# Editing a nanobody against a Kribbella N-acetyltransferase domain-containing protein

Target, an N-acetyltransferase domain-containing protein from Kribbella: MDVEVLTEDDWKLLQDLRLRALEESPDAFLSKADTGRAGDEAHWRGRCTRDVWVVARTGRQVIGIACSNQDSEQPPYSRHIESVWVDPEHREKGVLRAMLAYLVELEPDVRDWFVWVLDGNELAREVYEHLGFETTGERQTPAGAFGRSEERLKLAEEGIPDPADRGLLP

Starting nanobody, numbered sequentially along the chain: QVQLVESGGGLVQAGGSLRLSCVVSGSISNILTSGWYRQAPGKQRELVAAINFNGGTRYVDSVKGRFTISKDNAKKTVYLQMNSLKPEDTADYFCNLILRTRHAERVWGQGTQVTVSS

The predicted pose of the binder on its target:
Amino acid sequence: MDVEVLTEDDWKLLQDLRLRALEESPDAFLSKADTGRAGDEAHWRGRCTRDVWVVARTGRQVIGIACSNQDSEQPPYSRHIESVWVDPEHREKGVLRAMLAYLVELEPDVRDWFVWVLDGNELAREVYEHLGFETTGERQTPAGAFGRSEERLKLAEEGIPDPADRGLLP
Amino acid sequence: QVQLVESGGGLVQAGGSLRLSCVVSGSISNILTSGWYRQAPGKQRELVAAINFNGGTRYVDSVKGRFTISKDNAKKTVYLQMNSLKPEDTADYFCNLILRTRHAERVWGQGTQVTVSS
């Protein structure tokens, strides 16, 4: 399994993966930023460059995707993990851990890593807690979630990987 | 094919200032993150400051308020302004880039020595 960064030229792959996620999950929805522009090449090229996207592959098959999003209304040292998908046939094989570890390695300017978890999604909550995320007690009700609330989790400082193993040293 | 050249190190008295420069050869459009790291003798290399492609910055606590990372895209240069230097800042300082390429290539410079005398 290899983890790769998407570049601007990967905009079509990103578009296809995001639309596939909608087809495969009854609760999935496009973010407000993507709504109404799902077919727009310039929009997806912009998403590839404004955010940091990683994909996990086995051979040529994409088996996971995740996004590191920087919200201009949040502190510049913070990021949200968003748009996480792992192929159901490859779950519980360390795919999400590998993608998140790579994002952390790529963005040493980040102090605070966050994720939002929908209420009732106890499987996702348990996965993130196993990876070292802890509740902040912060809650919101996003417009696209049909009145459902979510809770913000934050990565604990000792949660994820030793920089010596990831090429941050010579 | 991207290469880095650091400069600006040297000997300085405690309380003094230095400005480190990291000049990038090649394209800078693909840089995700730029950083300054340091390594004192017998110690592990540690992050000092980082700046991402959107201008977000992070500093380790020991330098916060004294050091400033910045970049000048026209000059293809990443700077570390070091003020109020202390003897414990003595180290080799290394510039590092992480590129937005498929395998997120990392580029290191050769380093520049900073020595702070009391």

All structures and changes in binding described here were computed, not measured.

1. The first candidate, N54L, was predicted to be a better binder. In CDR2, N54 had hydrogen-bonded to the target's loop residue Q70, whereas leucine rested against it, and the binder's H103 gained contact with target E4. Nonpolar contact apparently served this position better than a hydrogen bond that competed with water. The candidate became the parent sequence.

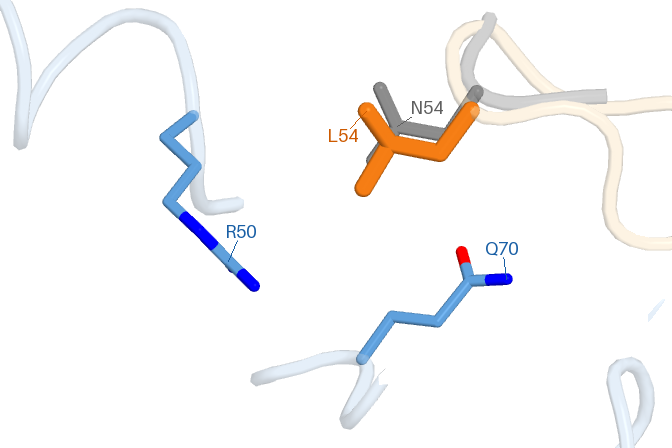
N54L beside target R50 and Q70, with the old side chain gray, the new one orange and target residues blue. Throughout, dashed lines are the polar contacts of just the one model drawn; the text goes by what most predictions agree on, which may be fewer bonds.

2. With T33H, R100S and R106W together, predicted affinity sank far below that of the parent sequence, and no reliable pose emerged. In CDR1, T33 had hydrogen-bonded to the backbone of target L106 and touched P108. In CDR3, R100 had bonded to the backbone of target C48, T49 and D51, while R106 only grazed the target. Serine probably lacked the reach to replace R100, but no single edit could be blamed.

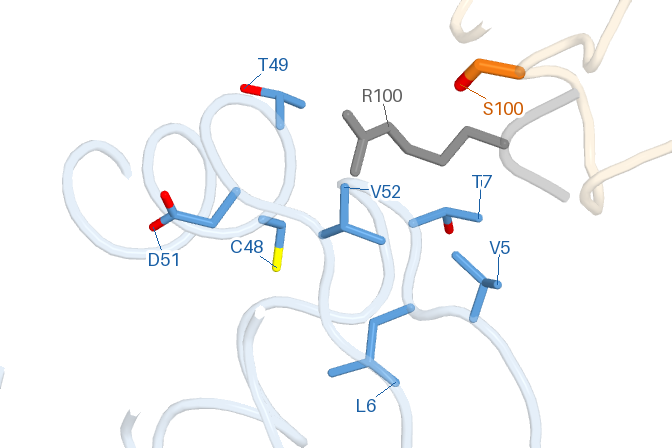
R100S near target C48, T49 and D51, with the variant laid onto the earlier design's pose.

3. The pair T33W and N52E was a large predicted loss for binding. Again the binder could not be placed with confidence. Tryptophan may have been too bulky for the site beside target L106 and P108. In CDR2, N52 had hydrogen-bonded to target Q70 and D109, and glutamate there may have been repelled by D109.

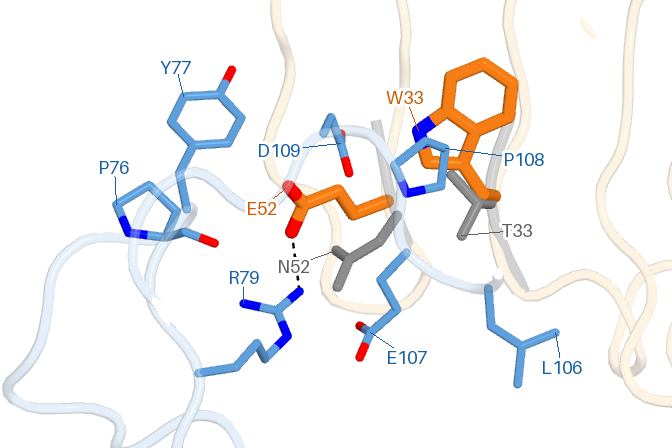
T33W and N52E near target R79, L106, P108 and D109.

4. With T57I and R58N, the binder was predicted to hold the target more tightly. Position 57 of CDR2 remained in faint contact with target P76, Y77 and D109. Like the arginine before it, N58 bonded to the backbone of target P108 and lay against D109, but it exchanged a bond to the V110 backbone for one to R111. A neutral amide plausibly suited the neighborhood of R111 better than another positive charge, although neither edit was tested alone. Both entered the parent sequence.

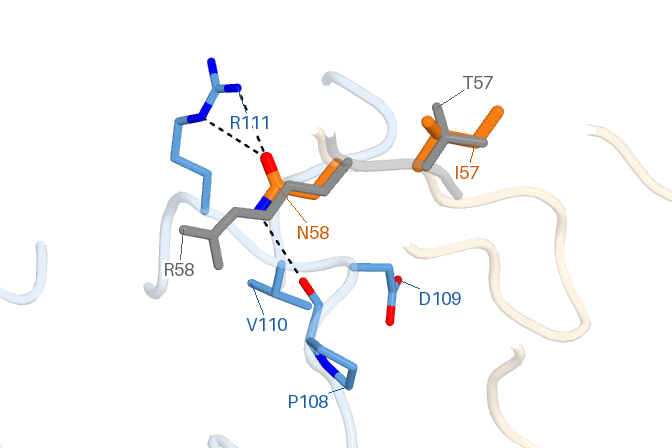
T57I and R58N with target P108, D109, V110 and R111.

5. The R106K candidate was predicted to be a neutral change. In CDR3, lysine gave up arginine's hydrogen bond to the backbone of target E105 but preserved the salt bridge to that helical residue. Either cation seemed adequate, and the parent sequence was kept.

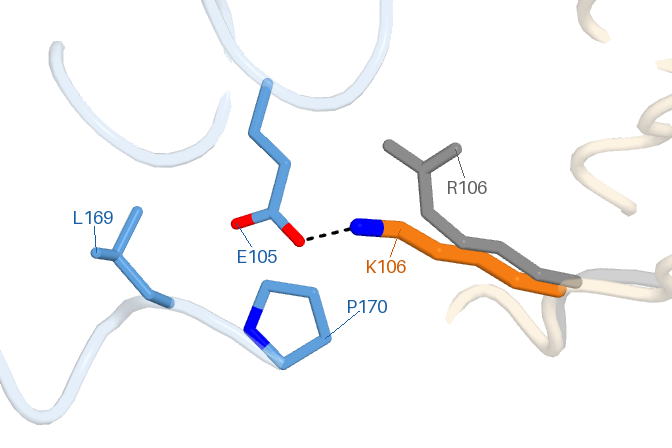
R106K near target E105, L169 and P170.

6. The R100N variant's computed affinity fell far below that of the parent sequence. The binder adopted a different pose, in which N100 bonded to the backbone of target G36 instead of C48, T49 and D51. Arginine can offer several hydrogen bonds to backbone carbonyls from the end of a long side chain. Its loss alone displaced the binder, suggesting that it anchored the complex.

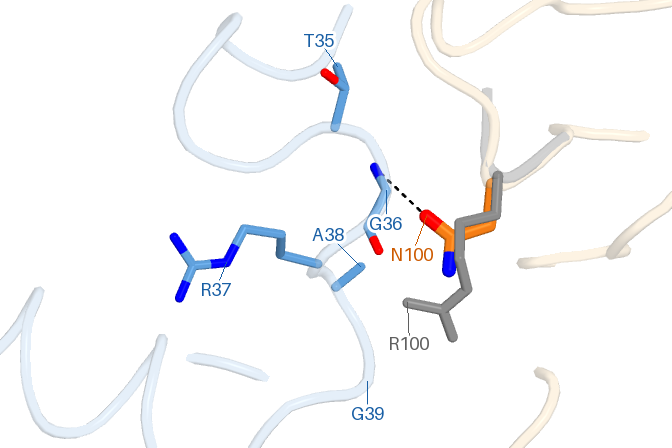
R100N near target T35, G36 and R37, with the old binder laid onto the new pose.

7. Together, L32F and Y59A were a large predicted loss. In CDR1, L32 had only brushed target V52, whereas phenylalanine lay against both V5 and V52. Position 59 of CDR2 stayed in marginal contact with target R111. These contacts did not explain the decline.

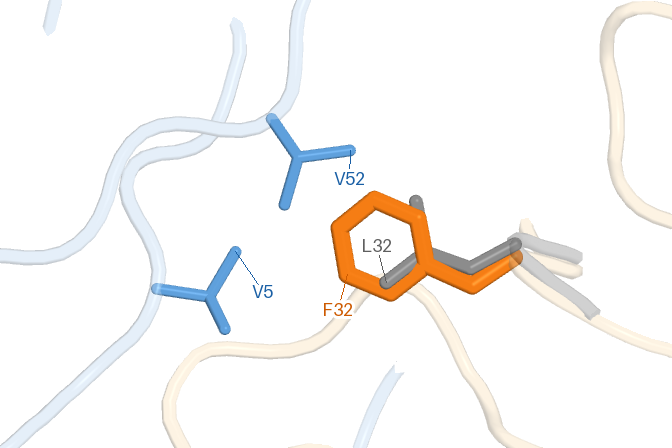
L32F beside target V5 and V52.

8. With G55Y, modelled binding became much weaker. This CDR2 glycine had made only slight contact with target Q70 and P76, and tyrosine reached N69, Q70 and R79. However, the binder's N52 lost its hydrogen bond to Q70, and its N58 lost those to the target's P108 backbone and R111. The ring probably pushed the loop out of register, sacrificing established bonds for new surface.

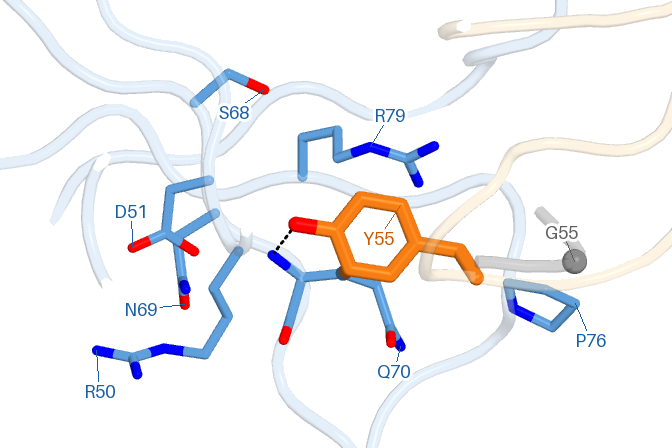
G55Y among target N69, Q70, P76 and R79.

9. The candidate carrying N52D, G56S and I57G was predicted to be a far worse binder. In CDR2, D52 formed a salt bridge with target R79, but lost asparagine's hydrogen bonds to Q70 and D109 and put a negative charge beside D109. The binder's S56 bonded to the backbone of target P76, while G57 made no lasting contact. Charge repulsion and altered loop shape may both have outweighed the new bonds.

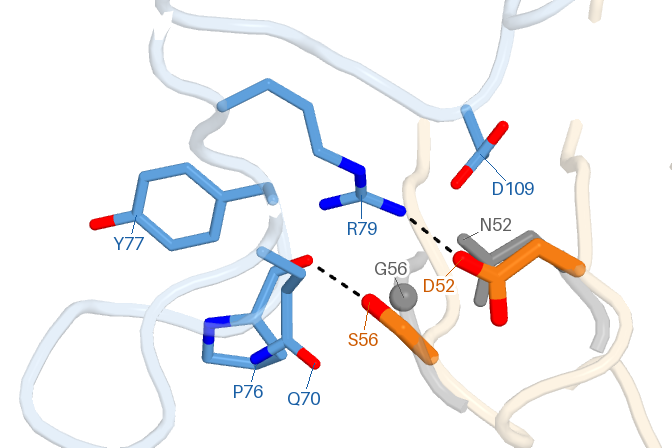
N52D and G56S near target Q70, P76, R79 and D109.

10. With Y59H, A104G and R106K, computed affinity rose above that of the parent sequence. The backbone of H59 hydrogen-bonded to target R111, which tyrosine had only grazed. In CDR3, G104 gave up most of alanine's contact with target L106, and K106 retained the salt bridge to E105. Since R106K alone had been neutral, the gain probably involved one or both of the other edits, perhaps by letting the backbone settle differently. All three were carried forward.

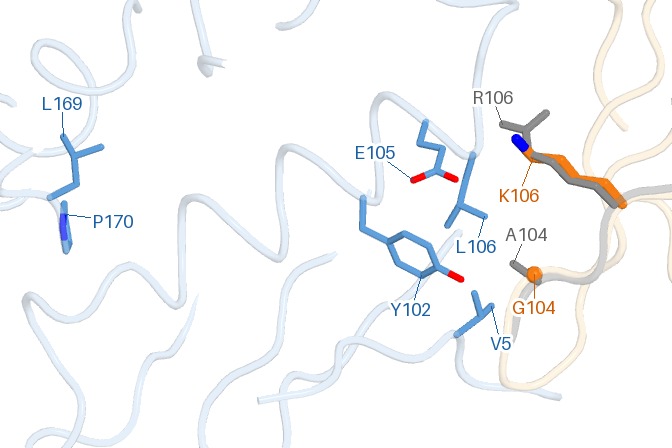
A104G and R106K near target Y102, E105 and L106.

11. The combination of I28T and N58Y was a large predicted loss for binding. Position 28 of CDR1 had no persistent target contact with either side chain. Y58 lay against target D109 and R111 but lacked asparagine's hydrogen bonds to R111 and the P108 backbone, and the binder's A50 lost contact with P108. The tyrosine was therefore the likelier cause.

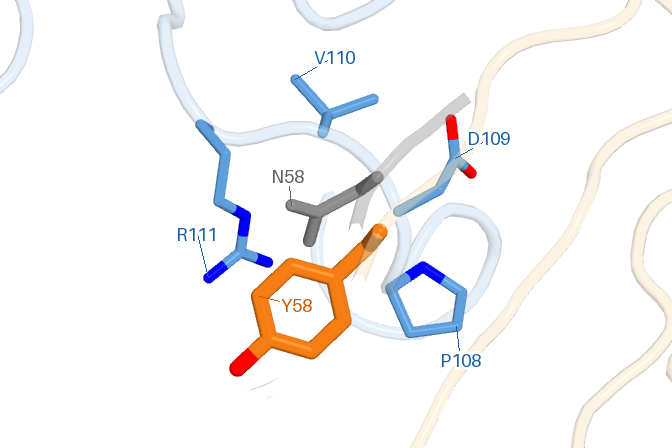
N58Y beside target P108, D109 and R111.

12. With L54N, N58Y and H59Y, the binder was expected to bind far less tightly. The restored N54 hydrogen-bonded to target Q70 and the R50 backbone. Yet Y58 again lacked asparagine's bonds, Y59 lost the backbone bond to target R111, and the binder's N52 traded its bond to Q70 for one to E107. A weakened hold on the target's P108–R111 loop was a plausible cause, though the edits could not be separated.

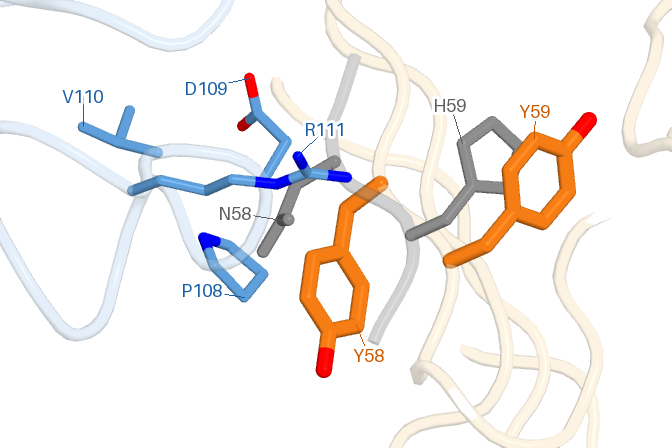
N58Y and H59Y near target P108, D109, V110 and R111.

13. The G56D and I57Q candidate was predicted to be a much poorer binder. D56 touched target P76 and formed a salt bridge with R79, but Q57 lacked the backbone-to-backbone bond with P76 that I57 made in the parent sequence. The binder's N52 and L54 also lost their contacts with target Q70. As in candidate 9, a bridge to R79 apparently could not compensate for disturbing CDR2.

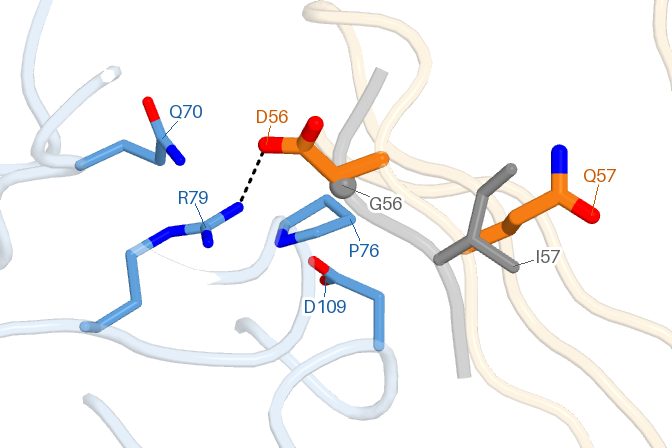
G56D and I57Q near target Q70, P76, R79 and D109.

14. The R102K variant's predicted affinity stayed level with that of the parent sequence. This CDR3 lysine kept both the salt bridge to target E4 and the backbone pairing with strand residue V5. It also avoided arginine's close approach to the like-charged target R57, without evident benefit. The parent sequence retained arginine.

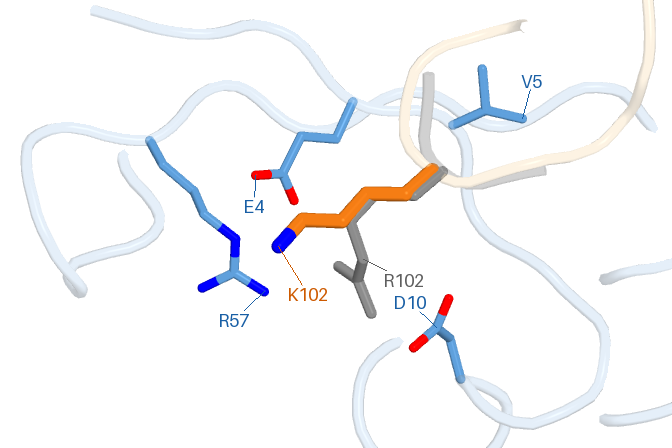
R102K near target E4, V5, D10 and R57.

15. Together, I57T and N58K were a predicted loss for binding. T57 lost the backbone bond to target P76. K58 still touched target D109 but bonded to neither P108 nor R111, and the binder's framework residue L47 lost contact with P108. Both edits thus removed hydrogen bonds, and lysine may also have been unwelcome near the positive R111.

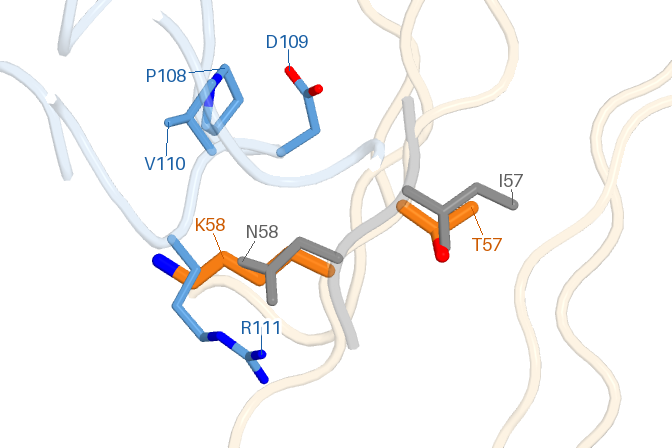
I57T and N58K with target P108, D109, V110 and R111.

16. With R100Q, the binder was predicted to bind less tightly. Glutamine bonded to the backbone of target C48 and L6, but lost arginine's bonds to T49 and D51, while the binder's L32 and F53 lost contact with target V52. The decline was smaller than with asparagine, suggesting that a longer amide could partly stand in for arginine.

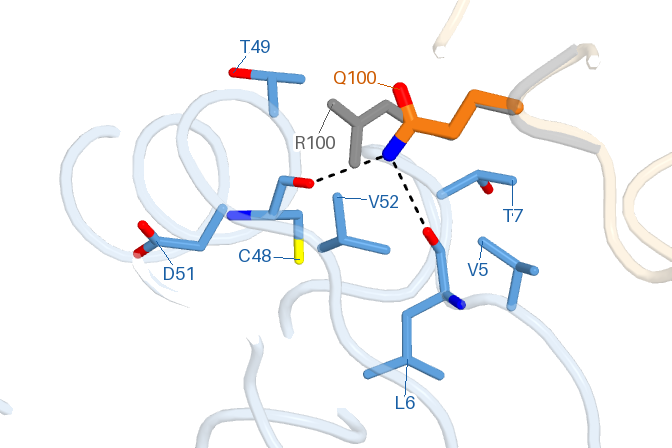
R100Q near target L6, C48, T49 and D51.

17. The candidate with G56T and R102E was predicted to be a far weaker binder. E102 preserved the backbone pairing with target V5 but replaced the salt bridge to E4 with a meeting of like charges. T56 touched target P76 and hydrogen-bonded to Q70, while the binder's N52 lost its own bond to Q70. Either the charge reversal or the replacement of glycine could have been responsible.

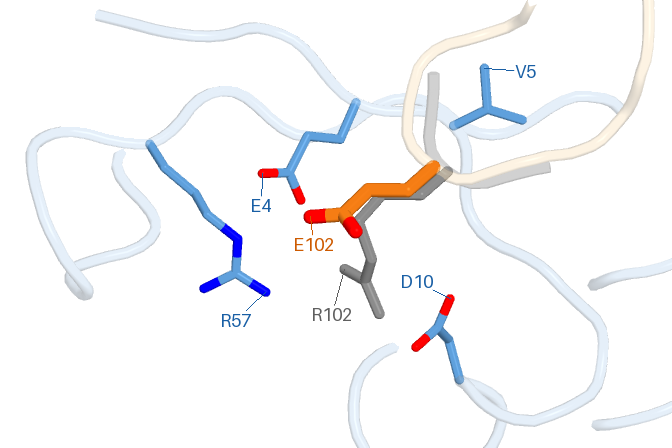
R102E near target E4, V5, D10 and R57.

18. The T33A variant's computed affinity dropped below that of the parent sequence. Alanine still touched target P108 but had no hydroxyl to bond to the L106 backbone, and the binder's L32 lost contact with target V52. Threonine's value therefore seemed to lie in its hydrogen bond as well as its small size.

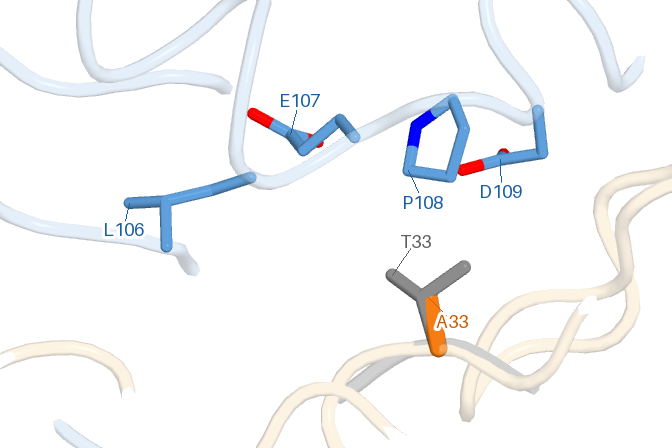
T33A near target L106, E107, P108 and D109.

The best design was candidate 10, which carried N54L, T57I, R58N, Y59H, A104G and R106K. It had a confidently modelled interface and was predicted to bind far better than the starting nanobody.

Final sequence: QVQLVESGGGLVQAGGSLRLSCVVSGSISNILTSGWYRQAPGKQRELVAAINFLGGINHVDSVKGRFTISKDNAKKTVYLQMNSLKPEDTADYFCNLILRTRHGEKVWGQGTQVTVSS

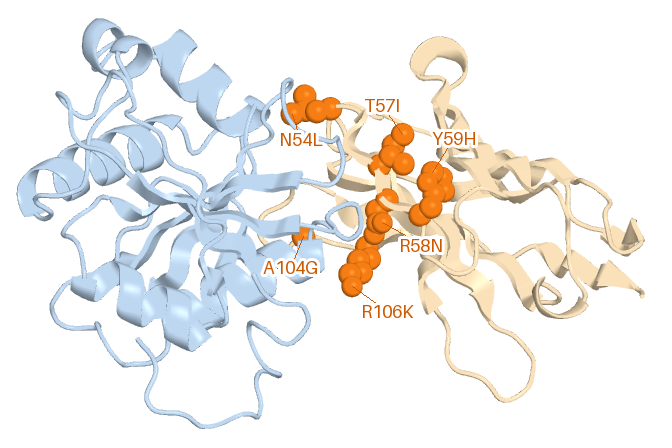
The final complex, with the target pale blue, the binder pale orange and side chains that differ from the start as orange spheres.

Against this target, the predictions favored side chains that could hydrogen-bond to exposed backbone. The clearest were the binder's R100, reaching target C48, T49 and D51, and its small, polar T33, reaching L106. Binder positions 102 and 106 accepted either arginine or lysine opposite target E4 and E105. Nonpolar contact came from binder L47, A50 and I98 around target P108, and from L32 and F53 at target V52.

In CDR2, the favored arrangement had asparagine at 52 and leucine at 54 beside target Q70, glycines at 55 and 56, and asparagine at 58 facing the target's P108–R111 loop. I57 and H59 contributed backbone bonds, although their individual benefits were not isolated. The predictions disfavored shortening binder residue 100 and enlarging 55. In combination with other edits, they also disfavored bulky residues at 33 or 58, any side chain tried at 56, and acids at 52 or 102. New contacts repeatedly failed to help when they came at the expense of established hydrogen bonds.